# Side-chain substitutions in a nanobody directed at a CBS domain-containing protein

The target was a CBS domain-containing protein from Methanomassiliicoccales.

Target sequence: MQEMMEEDETPKVKAFMRGDPPRLPSDGSLEDVLNEMTEKNSSLVLVMDGDELLGMVGDNDIGRLVAKGVNLKEAKMMDFIAACMLTGNQPCVQIRDEDTILNALRVMDLSNATSLVVVDKNDKVVGTISVLDALRGWKEKV

Starting nanobody, numbered sequentially like the target: QVQLQESGGGLVQPGGSLRLSCAASGTDLGRHSVGWYRQAPGKERELVASIIGRSRTNYAESVEGRFTISRDNVKNTLYLQMNSLKPEDTAMYYCRDNFYDSWGQGTQVTVSS

No nanobody described here was made or assayed; all structures and binding effects were computed.

1. With lysine in place of Arg96 and serine in place of Asn98, both in the nanobody's CDR3, the predicted interface became neither stronger nor weaker. Arg96 had only grazed target Phe80, and lysine found no stable partner. Ser98 rested against target Asp79, which asparagine had merely brushed. Neither original side chain seemed to contribute much here, and the starting design remained the current lead.

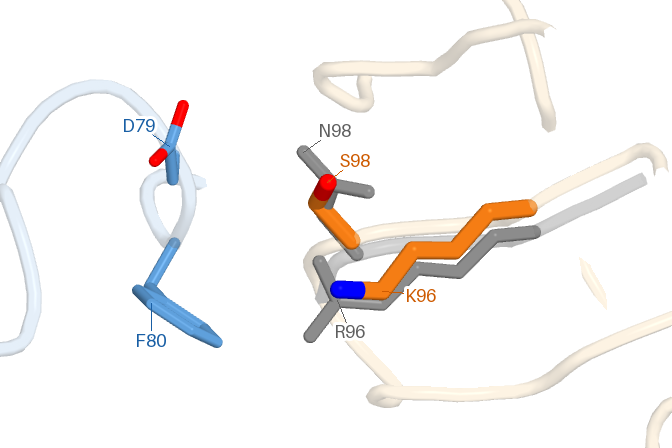
Lys96 and Ser98 near target Asp79 and Phe80, with old side chains gray, new ones orange and target residues blue. In every panel, a dashed line is a polar contact in that particular model; some don't hold up in repeat predictions, and the text doesn't count them.

2. Valine in place of Arg31 and methionine in place of Ser33, both in CDR1, greatly diminished predicted binding. No reliable complex could be modelled. Arg31 had hydrogen-bonded to the backbone of target Ala83 and Pro91, and Ser33 to that of Met78. Hydrophobic side chains cannot make such bonds, a plausible cause of the loss.

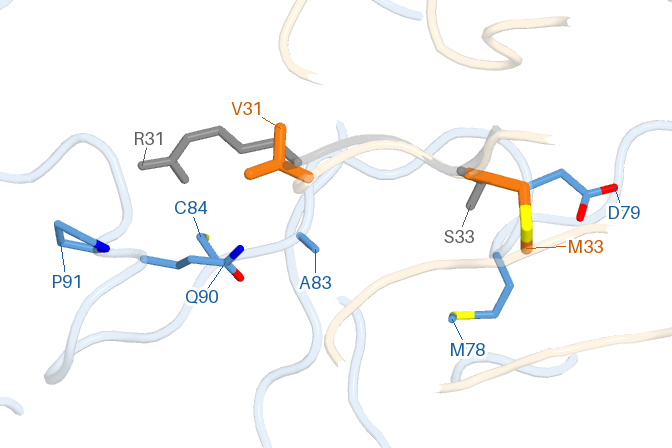
Val31 and Met33 with target Met78, Asp79, Ala83, Gln90 and Pro91.

3. The mutant with aspartate in place of Arg54 (CDR2) and phenylalanine in place of Asn98 looked far poorer in the predictions. Its placement on the target was uncertain. Arg54 had formed a salt bridge with target Glu52 and a hydrogen bond to the Cys84 backbone. An acid there might repel Glu52, although the bulky Phe98 could also have been responsible.

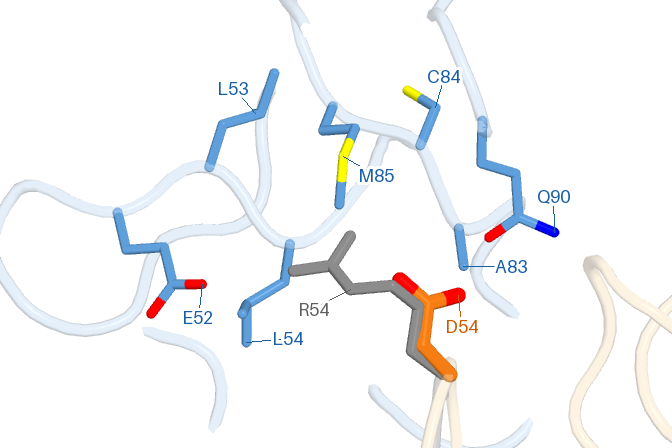
Asp54, laid onto the earlier design's pose, with target Glu52, Cys84 and Met85.

4. For the variant with glutamine in place of Arg31, predicted affinity declined. The backbone-to-backbone hydrogen bond with target Ala83 survived, but the other bonds to Ala83 and Pro91 disappeared, as did packing against Gln90. Polarity alone was evidently not enough; the side chain probably had to reach this target loop in a suitable geometry.

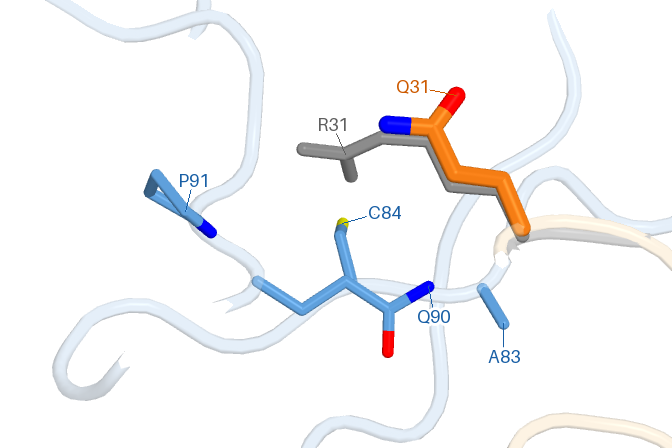
Gln31 with target Ala83, Gln90 and Pro91.

5. With tryptophan in place of Tyr100, in CDR3, the modelled interface became stronger. Both residues lay against Arg64, on a target helix, so the partner was unchanged. The larger indole ring may have offered more surface to the arginine's aliphatic stem and positive charge. This variant became the current lead.

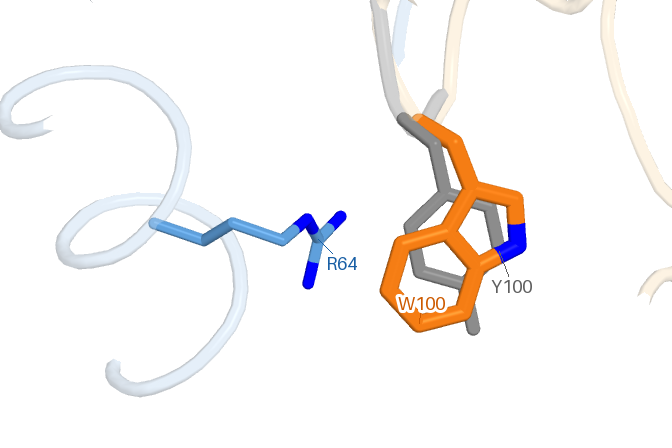
Trp100 with target Arg64.

6. Methionine in place of Gly30 (CDR1) and histidine in place of Asp101 (CDR3) sharply reduced computed binding. Met30 kept the backbone hydrogen bond to target Gln90, and His101 packed against Val70 as well as aspartate's partner, Lys68. Elsewhere, Trp100 gained a backbone bond to Lys68, while Arg54 lost its bond to target Cys84. These modest shifts did not explain so large a decline, though CDR1 may have needed glycine's flexibility.

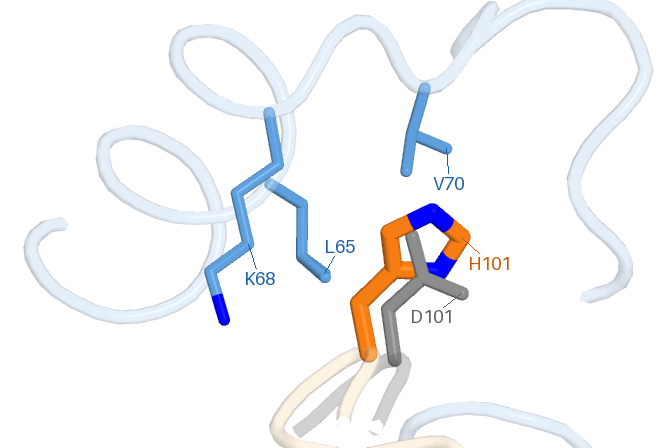
His101 with target Leu65, Lys68 and Val70.

7. The mutant with tryptophan in place of both Arg54 and Asn98 appeared, by prediction, to be a major setback. Trp54 lay across target Ala83, Cys84, Met85 and Gln90 but gave up arginine's salt bridge and hydrogen bonds, while Trp98 packed on target Asp79. Nanobody Gly30 also lost its bond to Gln90, suggesting that the added bulk had disturbed the fit.

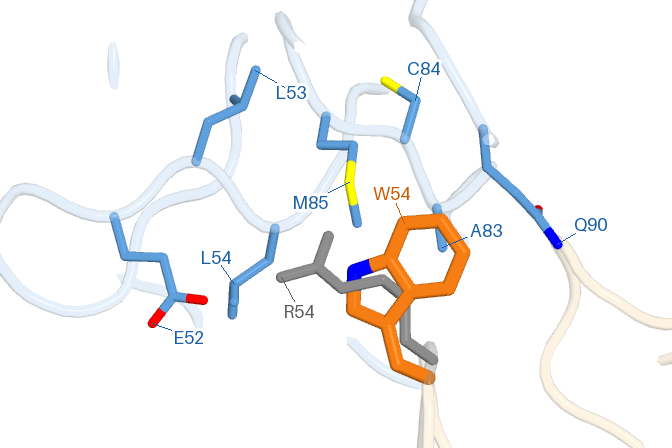
Trp54 with target Glu52, Ala83, Cys84, Met85 and Gln90.

8. For the variant with alanine in place of Arg31 and tyrosine in place of Asn98, computed affinity fell. Like glutamine before it, Ala31 kept only the backbone pairing with target Ala83. Tyr98 settled against target Asp79. The lost arginine contacts offered a likely explanation, but the tyrosine's effect could not be separated.

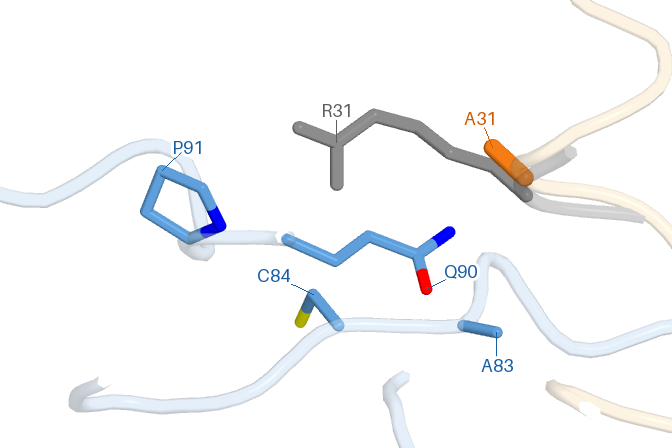
Ala31 with target Ala83, Gln90 and Pro91.

9. With threonine in place of both Ser33 and Asp101, the predicted interface grew stronger. Thr33 preserved serine's hydrogen bond to the target Met78 backbone and its packing on Asp79, while adding a methyl group. Thr101 exchanged packing on target Lys68 for glancing contacts with Leu65, Lys68, Val70 and Phe80, a largely hydrophobic patch that may suit an uncharged residue. Nanobody Asn98 also gained a hydrogen bond to the Asp79 backbone. Neither substitution could be credited alone, and both entered the current lead.

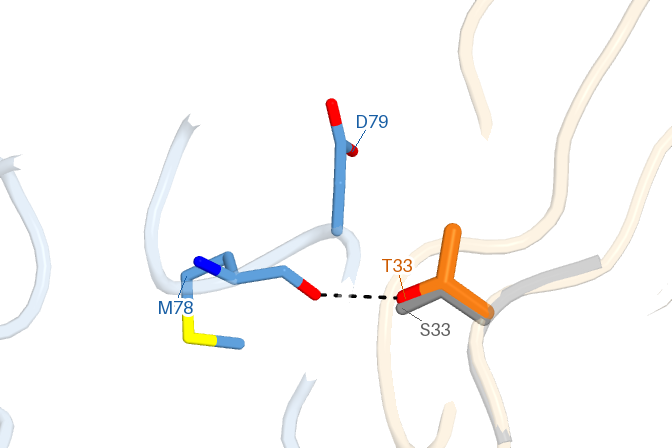
Thr33 with target Met78 and Asp79.

10. According to the model, histidine in place of Thr33 likely diminished binding. His33 hydrogen-bonded to target Asp79 instead of the Met78 backbone, and Asn98 lost its own bond to Asp79. New salt bridges from nanobody Arg56 to target Asp49 and Glu52 did not compensate. A small hydroxyl-bearing residue seemed to fit this site better than a ring.

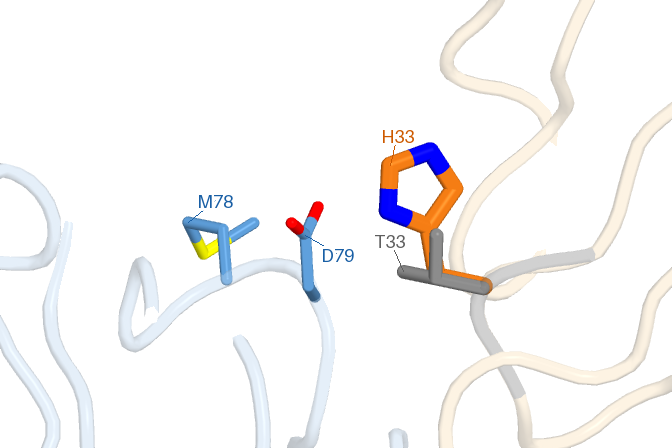
His33 with target Met78 and Asp79.

11. The mutant with threonine in place of His32 (CDR1) and serine in place of Asn98 looked much weaker in the model. It had no dependable binding pose. His32 had only skimmed target Ile81, whereas Asn98 now bonded to the Asp79 backbone and packed on Phe80. Serine had been tolerated in step 1, which cast suspicion on Thr32, but Asn98 had since acquired more to lose.

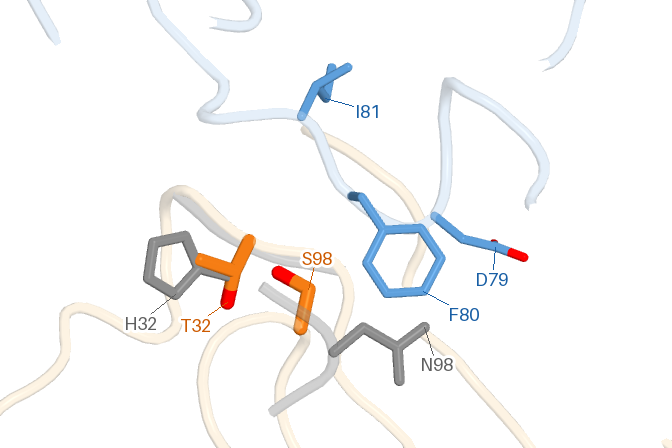
Thr32 and Ser98, laid onto the earlier design's pose, with target Asp79, Phe80 and Ile81.

12. For the variant with phenylalanine in place of His32, predicted affinity dropped steeply. Again the complex could not be modelled with confidence. Histidine's slight contact with target Ile81 could hardly account for this, so its polar ring may instead have helped to hold CDR1 in shape.

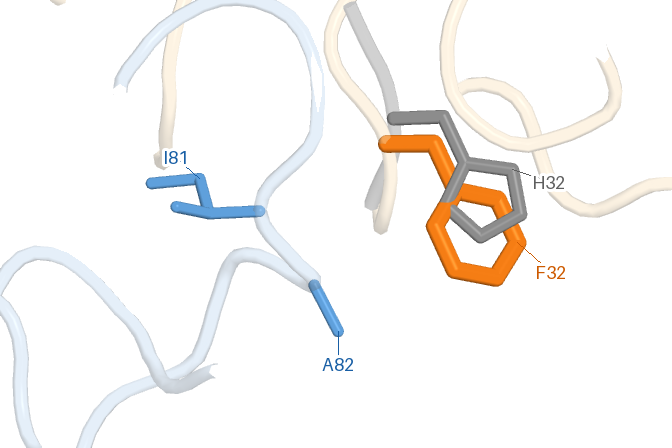
Phe32 with target Ile81 and Ala82.

13. With arginine in place of Thr33 and tryptophan in place of Phe99 (CDR3), the computed interface became far weaker. Arg33 retained threonine's contacts and added a salt bridge to target Asp79. Trp99 kept phenylalanine's partners, target Asp61, Arg64, Ile81 and Ala82, and added Phe80, while nanobody Arg56 bridged to target Asp49 and Glu52. The contacts therefore did not explain the result; crowding by either larger residue was one possibility.

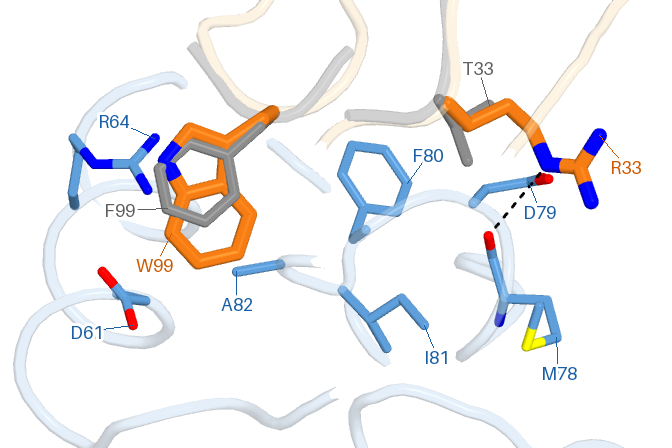
Arg33 and Trp99 with target Asp61, Arg64, Met78, Asp79, Phe80, Ile81 and Ala82.

14. Histidine in place of Arg31 and leucine in place of Arg54 enhanced predicted binding. His31 lost the bond to target Pro91 but kept both hydrogen bonds to Ala83 and the packing on Gln90, which glutamine and alanine had not. Leu54 traded arginine's polar bonds, including the salt bridge to target Glu52, for packing against Ala83, Cys84, Met85 and Gln90. A compact hydrophobic residue plausibly suited this mostly nonpolar loop. The pair, whose separate effects were unknown, was carried into the current lead.

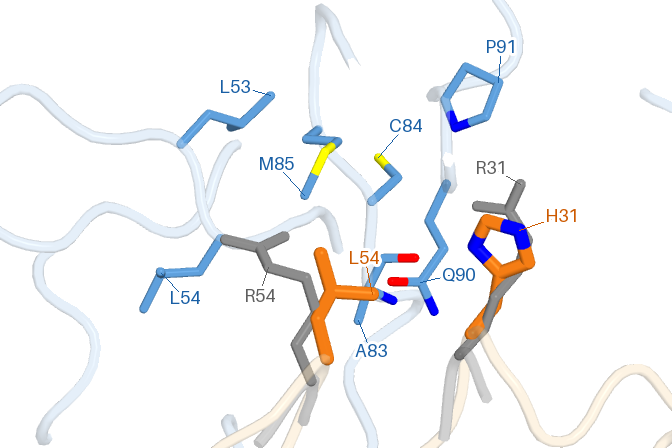
His31 and nanobody Leu54 with target Ala83, Cys84, Met85, Gln90 and Pro91.

15. The mutant with serine in place of His31 and phenylalanine in place of nanobody Leu54 looked like a large step backward in the predictions. Ser31 retained only the backbone pairing with target Ala83. Phe54 touched the same residues as leucine, just as tryptophan had in step 7. The lost histidine contacts, an oversized ring at 54, or both may have been the cause.

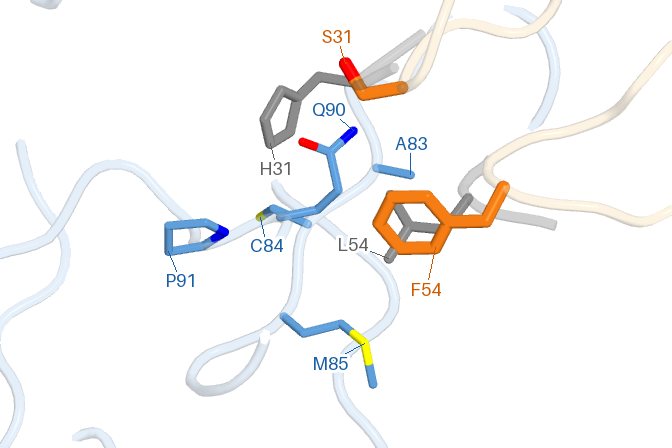
Ser31 and Phe54 with target Ala83, Cys84, Met85 and Gln90.

16. For the variant with leucine in place of Phe99, modelled affinity declined greatly. Leu99 kept the backbone hydrogen bond to target Arg64, still packed on Asp61 and Ala82, and picked up Phe80, but it no longer packed against Arg64 or Ile81. The flat phenyl ring probably spanned the space between the target's helix and loop better than the branched side chain did.

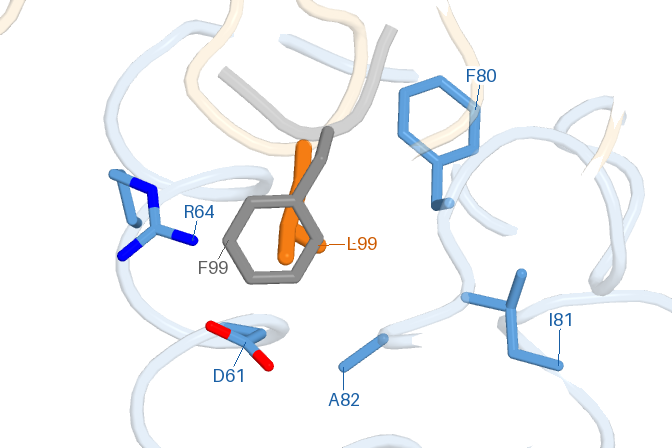
Leu99 with target Asp61, Arg64, Phe80, Ile81 and Ala82.

The best design overall was that of step 14, which carried His31, Thr33, Leu54, Trp100 and Thr101. It was predicted to bind far better than the starting nanobody, with a confidently modelled interface.

Final sequence: QVQLQESGGGLVQPGGSLRLSCAASGTDLGHHTVGWYRQAPGKERELVASIIGLSRTNYAESVEGRFTISRDNVKNTLYLQMNSLKPEDTAMYYCRDNFWTSWGQGTQVTVSS

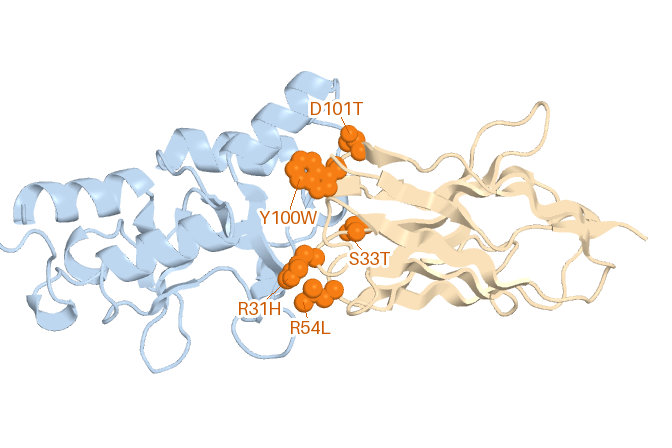
The whole final complex, with the target pale blue, the nanobody pale orange and the side chains that differ from the start as orange spheres.

Against this target, the predictions favored hydrogen bonds to the loop backbone combined with closely sized packing. In CDR1, this meant histidine or arginine at 31 to engage target Ala83 and Gln90, and a small hydroxyl-bearing residue at 33 for target Met78, with Gly30 and His32 retained. In CDR2, Ile52 covered target Met78, and leucine at 54, introduced alongside His31, covered Ala83 to Met85. In CDR3, they favored Asn98 bonding to target Asp79, phenylalanine at 99 between Arg64 and Ile81, tryptophan at 100 against Arg64, and threonine at 101, introduced alongside Thr33.

The predictions disfavored glutamine at 31, phenylalanine at 32, histidine at 33 and leucine at 99. On the weaker evidence of paired substitutions, they also discouraged small residues at 31, long ones at 33, acidic or aromatic ones at 54, aromatic ones at 98 and tryptophan at 99. Extra contacts, even salt bridges, did not by themselves signal better predicted binding.